Engineer: A phenylalanine on a target loop, the second of an adjacent pair, meets side chains from all four strands of our 63-residue minibinder. The target is a calcineurin-like phosphoesterase domain-containing protein, possibly just one domain of it.

The target sequence is: MLLHLSDVHFGTERPVCLEAIQRFCNRFKPEVIAISGDLTQRARLPQFIACKMYFEQLGIPYFVVPGNHDIPLYHVWDRFFSPFALYQLFFGSLENTLITEHFYLIGVNTIRRRSHTKGHLSLQQIHEVNEKLIHAPKDKLKIVVSHQPFYTAVKDRHENDCPDLAKLAVQYWGESGLFGLLHGHLHHVAVFDLNQEYQLHLDHPVFEIHAGTATSSRLYRDTPNSFNVLLNDGTIQHYLFDESSKDFVLKV

The starting binder is: MRPRENFNHENMHVKVYAEPLPDDPRGRYRLTVRLYEDTGDPDDPNARLLKEYSKAGVERDDD

Predicted starting complex, target first:
Amino acid sequence: MLLHLSDVHFGTERPVCLEAIQRFCNRFKPEVIAISGDLTQRARLPQFIACKMYFEQLGIPYFVVPGNHDIPLYHVWDRFFSPFALYQLFFGSLENTLITEHFYLIGVNTIRRRSHTKGHLSLQQIHEVNEKLIHAPKDKLKIVVSHQPFYTAVKDRHENDCPDLAKLAVQYWGESGLFGLLHGHLHHVAVFDLNQEYQLHLDHPVFEIHAGTATSSRLYRDTPNSFNVLLNDGTIQHYLFDESSKDFVLKV
Amino acid sequence: MRPRENFNHENMHVKVYAEPLPDDPRGRYRLTVRLYEDTGDPDDPNARLLKEYSKAGVERDDD
């Protein structure tokens, strides 16, 4: 079982959501937690500390990528270190891999300092991910994690937020056995089959999986706090936070 | 060595250090964050170290 969290935005986190995630982890014991960026609200040192300490104490392996809120938002004359310095201090490389019992996770950094919301993807990144997929263990679900989505049904958001090379990337990665992608950024819950949406002509689906915000008080419209679960057979589940029970409940 | 930042956070005292890497042609740093028990004195030499995070090869902002 993979737990897909996103947009936790430490600085605006709701304690009741953190407590409910702790109970979920204690009960179901996912083999890995994937966090698709926006670990902090403003890339402040106390926010990174709080985020790191929370995930460390869960006792479950976790896999992270940066979001656009994990770098400083404004130019200040006293800014001394590169924009990713604090992220890298607490979470290491911007692009990692992780092998678990049932999953192979590949992190892709789509964040650029000069791009507020739009994801970016280079040909070199596409190639490097493809090499990882080709050499991946054959018995694992192969998962790419990035902050910005590679597809959305909302026309203006697709052009404004998705990387320009997203279709090319998922064509190559799909041919190399990619199962799916995990994203955040939009604070919206959705699943798409990119084989259909991009007309890739593959013999299998490629799932584009969007998570809402797991813990932030800053909700998008009427989407509650939420997270996703990926079961070992590739089944995708959505859990929504129920304000009356103070717990995440499986959406049926 | 003197910390670059020194402040309280959630019953902990936080010190941040930035040390230039010796003989590094790129002018990179080791960045260290240390979390101490909060004893009421930010300079207490006997405050217990609770946690440390450190990374070498941190670059200056080149923008």

Analyst: Every structure and binding effect here comes from computation, not measurement. Each mutant is made from and compared with the baseline, meaning the best design so far.

Engineer: Binder His9, on the first strand, rests against target Pro46. What does His9→Tyr do?

Analyst: It is predicted to be neutral, so the baseline stays. Tyrosine keeps target Pro46 and reaches Ile49, while binder Asp61 picks up target Arg79. The added contacts bring no evident advantage.

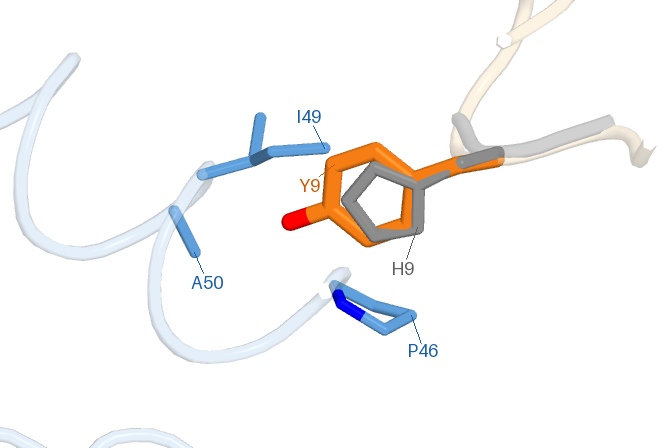
His9→Tyr, with the old side chain gray, the new one orange, and target Pro46, Ile49 and Ala50 blue. These views use one predicted model apiece and draw its polar contacts as dashes; the text follows the consensus of the predictions, so the two can differ.

Engineer: On the fourth strand, binder Tyr53 lies against target Lys52 and Phe90 and hydrogen-bonds to Glu56. How does Tyr53→Glu fare?

Analyst: It ranks far worse, and the binder cannot be placed reliably. Glutamate probably sacrifices the ring's packing while bringing a negative charge close to target Glu56.

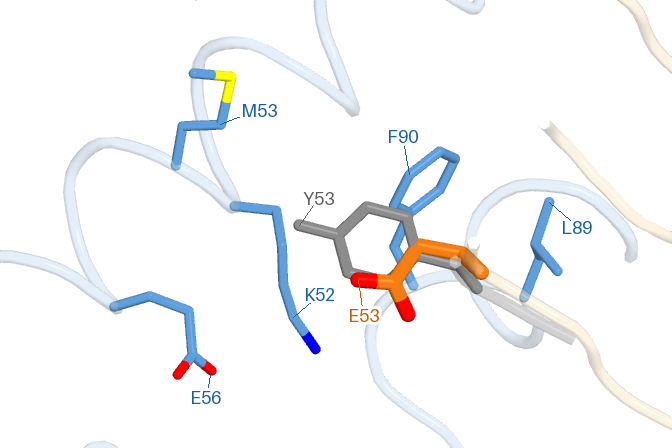
Tyr53→Glu beside target Lys52, Glu56 and Phe90.

Engineer: What about Val33→Tyr, where the third-strand valine touches target Leu89?

Analyst: That mutant is expected to be a much weaker binder. No trustworthy bound arrangement emerges, so I can only infer that tyrosine is too bulky for this nonpolar spot.

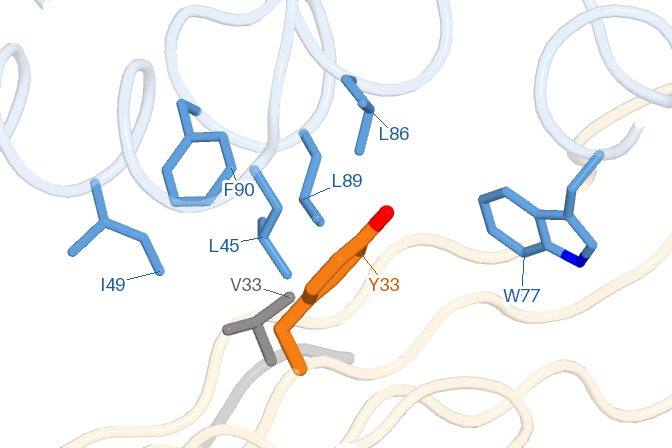
Val33→Tyr among target Leu45, Ile49, Leu89 and Phe90.

Engineer: Binder Lys55, on the fourth strand, lies along target Gln88 and Leu89. What follows from Lys55→Leu?

Analyst: The mutation is predicted to be beneficial and joins the baseline. Leucine touches the same helical residues, and probably suits them because it offers hydrocarbon without a charge to keep hydrated. The gain comes even though binder Lys51 and Tyr53 lose their polar links to target Glu56, and binder Arg4 leaves target Phe81.

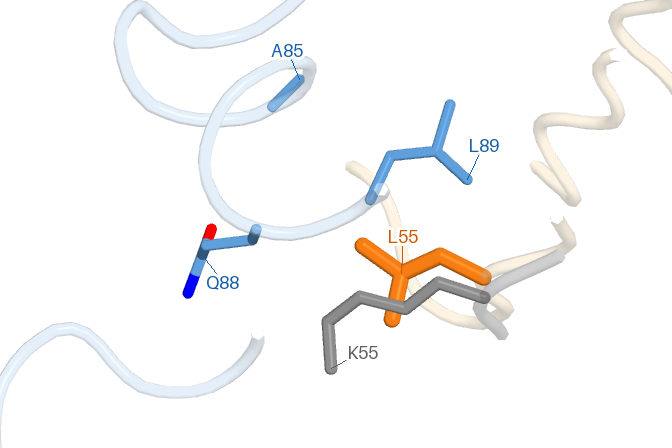
Lys55→Leu next to target Ala85, Gln88 and Leu89.

Engineer: And Leu35→Gln? That third-strand leucine sits against target Ile49.

Analyst: It ranks worse. Glutamine only grazes target Ile49, which suggests that a polar amide is a poor substitute for a branched hydrocarbon here, despite their similar size.

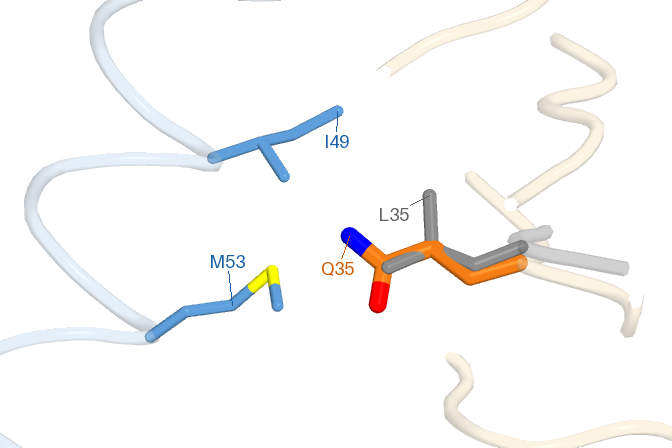
Leu35→Gln near target Ile49 and Met53.

Engineer: Binder Phe7 covers target Leu45 and Pro46 from the first strand, and binder Ala18 meets target Phe81 from the second. What if Phe7→Ala and Ala18→Gly come together?

Analyst: The pair is predicted to be deleterious. Ala7 has no lasting contact, and Gly18 hardly reaches target Phe81. Both remove nonpolar surface, and glycine may also loosen the strand, but their shares of the loss cannot be separated.

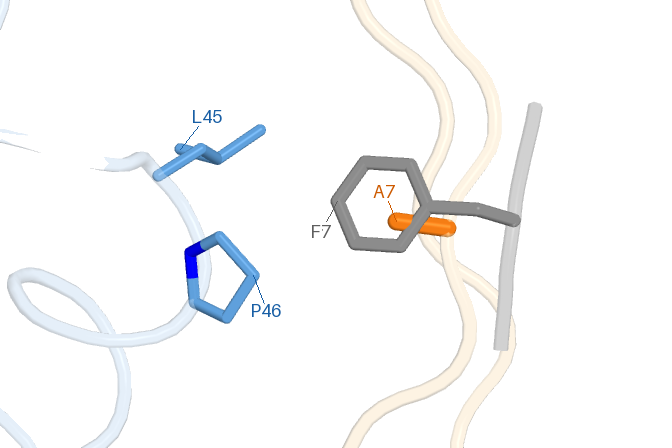
Phe7→Ala with target Leu45 and Pro46.

Engineer: With Leu55 in the baseline, binder His9 still touches target Pro46. How does His9→Tyr do in this setting?

Analyst: Again it ranks about the same and is left out. The larger ring adds target Ile49 as before, so reaching that residue seems insufficient by itself.

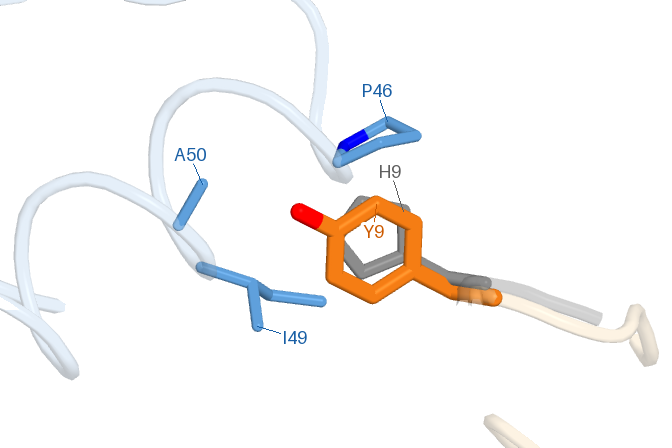
His9→Tyr alongside target Pro46, Ile49 and Ala50.

Engineer: Binder Asn6, on the first strand, has no persistent contact with the target. What comes of Asn6→Gln?

Analyst: This mutant is expected to be a stronger binder and becomes the baseline. Glutamine carries the same amide one carbon farther out, yet it doesn't engage the target either. The contacts don't explain the gain.

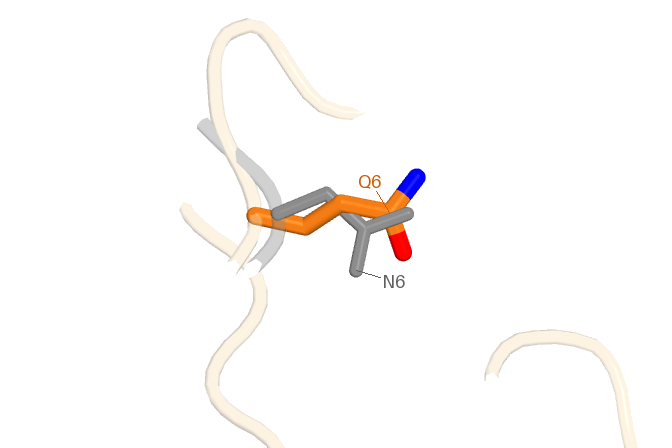
Asn6→Gln, with no target residue near enough to draw.

Engineer: Binder Leu31, on the third strand, touches target Trp77, Phe81 and Leu89. In the binder's tail, Asp61 contacts target Arg79 and Phe81, makes a backbone hydrogen bond with Phe80 and forms a salt bridge with Arg113. What about Leu31→Val plus Asp61→Glu?

Analyst: Together they rank worse. Val31 retains only target Phe81. Glu61 keeps the hydrogen bond and salt bridge but no longer leans on target Arg79 or Phe81. Either loss of packing could be responsible.

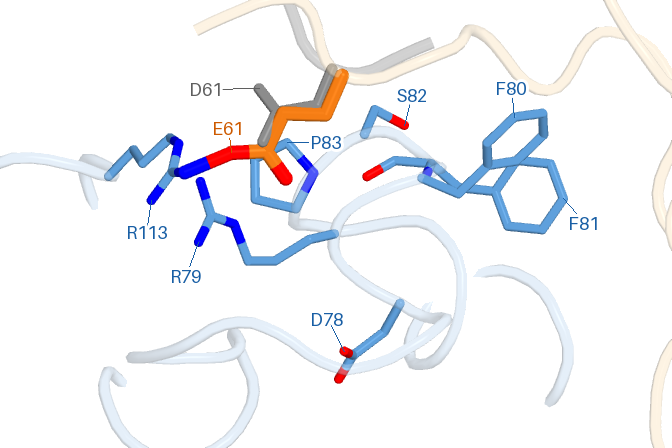
Asp61→Glu amid target Arg79, Phe80, Phe81 and Arg113.

Engineer: Also in the tail, binder Glu59 hydrogen-bonds to target Ser82, backbone to backbone. Does reversing the charge with Glu59→Arg matter?

Analyst: It is predicted to be neutral, and the baseline is unchanged. Arginine keeps the same bond, presumably because that bond uses no side-chain atoms.

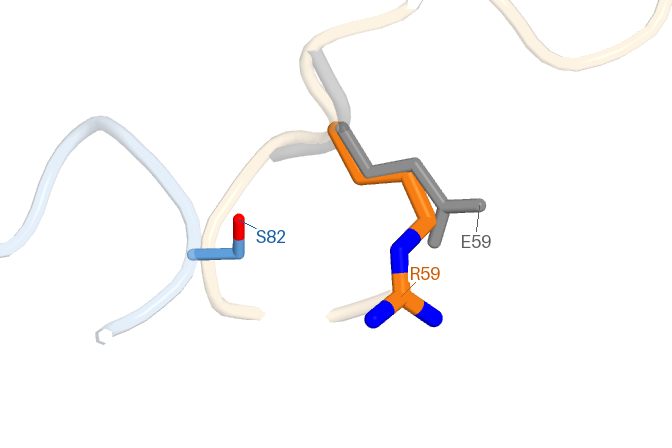
Glu59→Arg beside target Ser82.

Engineer: What happens with Leu31→Gly, given that leucine's contacts with target Trp77, Phe81 and Leu89?

Analyst: The mutant ranks far worse. Glycine scarcely brushes target Phe81 and Leu89, and binder Asp61 loses its backbone bond to target Phe80. Removing the side chain likely leaves a hollow in the interface and unsettles the tail.

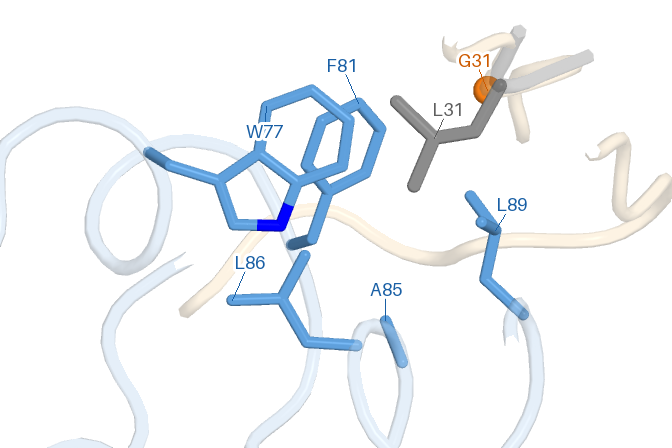
Leu31→Gly facing target Trp77, Phe81 and Leu89.

Engineer: And Glu59→Asp, at the position whose backbone pairs with target Ser82?

Analyst: It ranks about level with the baseline and isn't kept. The bond persists with the shorter acid, as it does with arginine, so neither length nor charge seems important here.

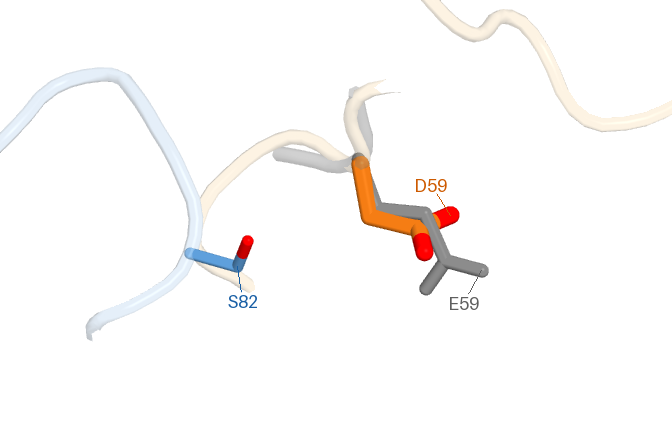
Glu59→Asp next to target Ser82.

Engineer: Binder His9 touches target Pro46, while binder Asp63 now has a backbone hydrogen bond to target Arg79 and a salt bridge with Arg114. How do His9→Phe and Asp63→Glu do together?

Analyst: They are predicted to be beneficial, and both enter the baseline. Phe9 spreads over target Pro46, Ile49 and Ala50. Glu63 gives up the backbone bond, but lies against target Arg113 and forms salt bridges with it and Arg114. A nonpolar ring plausibly suits the helix, and a longer acid may reach the arginines more easily, but neither mutation is isolated.

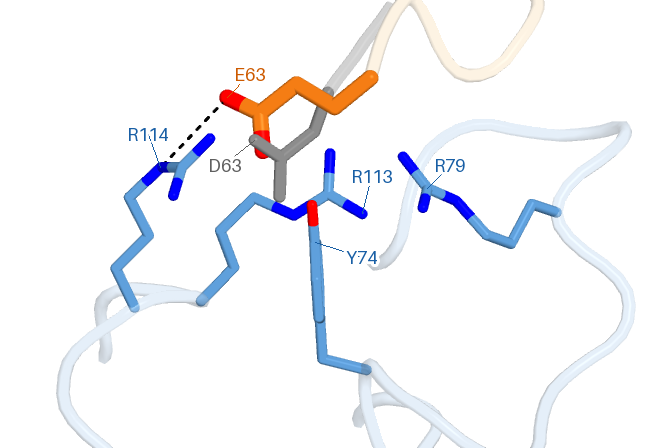
Asp63→Glu near target Tyr74, Arg79, Arg113 and Arg114.

Engineer: What does Phe7→Val do, replacing the ring that covers target Leu45 and Pro46?

Analyst: The result is expected to be a weaker binder. Valine only skims target Leu45, and binder Glu63 stops resting on target Arg113. Being nonpolar is apparently not enough without reach, which also fits the earlier mutant containing Ala7.

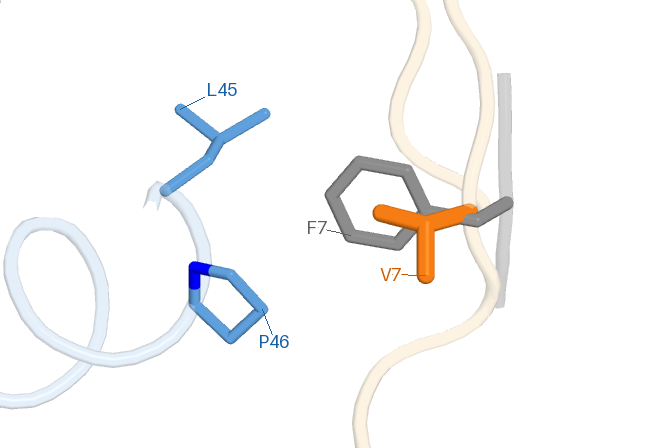
Phe7→Val opposite target Leu45 and Pro46.

Engineer: In this baseline, binder Leu31 contacts target Phe81 and Leu89. What about its isomer, Leu31→Ile?

Analyst: That mutation is predicted to be deleterious. Isoleucine keeps target Phe81 and gains Trp77 but loses Leu89, while binder Val16 also meets target Trp77. Leucine's branching may be what lets it span the target's loop and helix, since valine and glycine also lose or weaken the Leu89 contact.

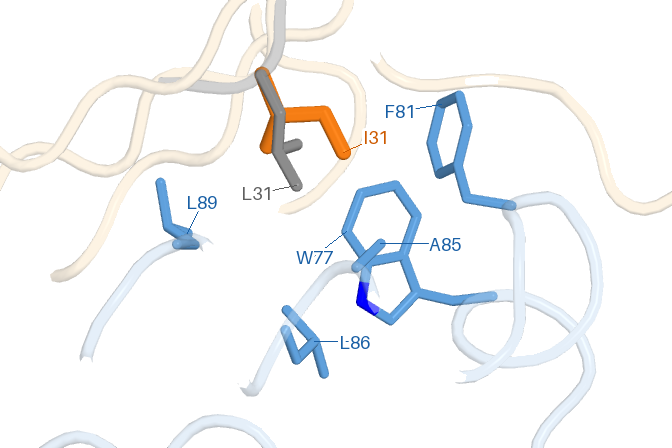
Leu31→Ile among target Trp77, Phe81 and Leu89.

Engineer: Binder Val58, on the fourth strand, touches target Phe81, and binder Glu63 pairs with target Arg113 and Arg114. How does Val58→Phe with Glu63→Phe rank?

Analyst: It ranks far worse. Phe58 adds target Ala85, Gln88 and Leu89, while Phe63 trades its salt bridges for contact with target Asp78 and Arg79. Binder Glu59 also loses its backbone bond to target Ser82. Lost charge pairing, a bulky ring displacing the tail, or both could explain it.

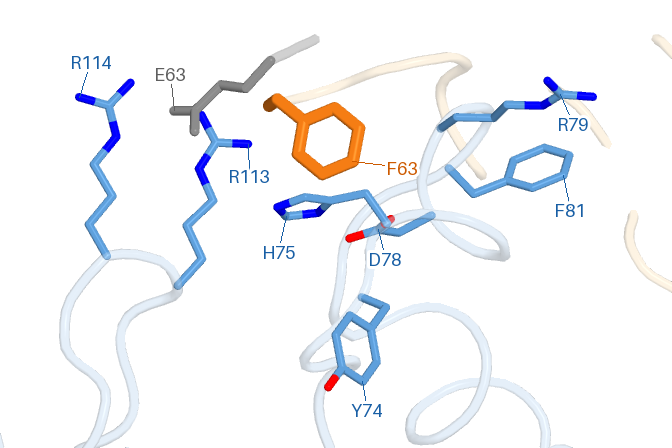
Glu63→Phe with target Asp78, Arg79, Arg113 and Arg114.

Engineer: Binder Leu31 meets target Phe81 and Leu89, and binder Tyr53 now meets target Lys52, Leu89 and Phe90. What comes of Leu31→Tyr with Tyr53→Glu?

Analyst: The combination is predicted to be strongly deleterious, and its placement on the target is uncertain. Tyr53→Glu alone ranks far worse in the starting design, so it may suffice here. Tyr31 offers no rescue, but its own effect is unknown.

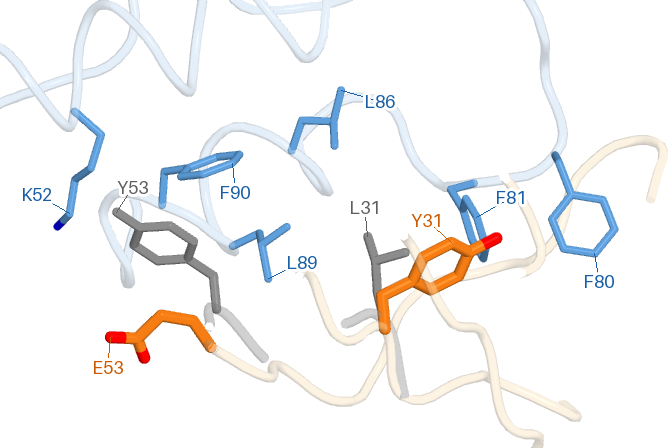
Tyr53→Glu and Leu31→Tyr, laid onto the earlier design's pose, with target Lys52, Phe81, Leu89 and Phe90.

Engineer: Binder Asp61 now lies against target Arg79, forms salt bridges with it and Arg113, and bonds to the backbone of target Phe80. What does Asp61→Gln do?

Analyst: This mutant is expected to be a weaker binder. Glutamine keeps the backbone bond and touches target Phe81 and Arg113, but the salt bridges disappear, and binder Glu63 loses its arginine contacts too. The charge at position 61 probably helps hold the tail against this basic patch.

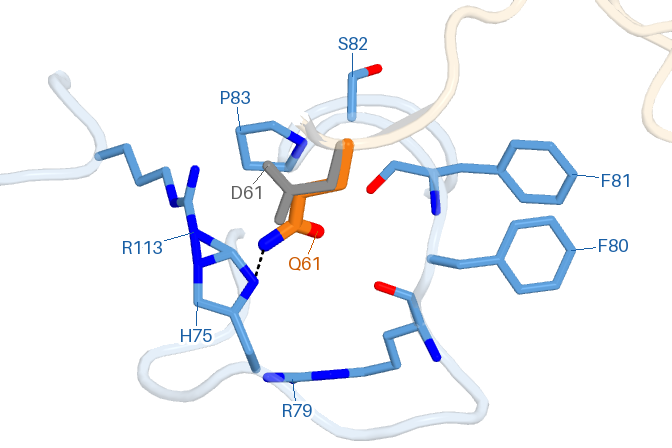
Asp61→Gln beside target Arg79, Phe80, Phe81 and Arg113.

Engineer: Which design is best overall?

Analyst: The one carrying Asn6→Gln, His9→Phe, Lys55→Leu and Asp63→Glu. It ranks far better than the start, and its interface is predicted with confidence.

Its sequence is: MRPREQFNFENMHVKVYAEPLPDDPRGRYRLTVRLYEDTGDPDDPNARLLKEYSLAGVERDDE

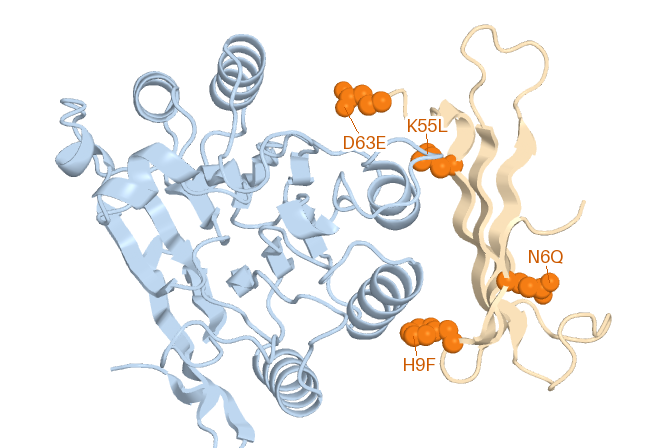
The whole final complex, with the target pale blue, the binder pale orange and side chains that differ from the start as orange spheres.

Engineer: So what does this target want from a binder?

Analyst: The predictions favor a closely fitted nonpolar sheet followed by an acidic tail. Along the target helix bearing Leu45, Pro46 and Ile49, they favor a large ring at binder position 7 and leucine at 35. Phenylalanine at 9 fits there too, though its predicted benefit is seen only alongside Glu63.

Around target Phe81, Leu89 and Phe90, they favor leucine at binder position 31, a compact valine at 33, an aromatic tyrosine at 53 and leucine over lysine at 55. Binder Ala18, Tyr29 and Val58 complete the cluster around target Phe81.

In the tail, the favored design keeps backbone bonds to target Phe80 and Ser82, and presents its Asp61 and Glu63 to target Arg79, Arg113 and Arg114. Binder position 59 tolerates either charge, and glutamine is preferred at 6 for reasons that remain unclear.

The predictions argue against shrinking binder positions 7 or 31, moving the branch at 31, putting a bulky ring at 33, making 35 polar or 53 acidic, and removing the charge at 61. They also disfavor phenylalanines at 58 and 63 together, despite the new contacts those rings make.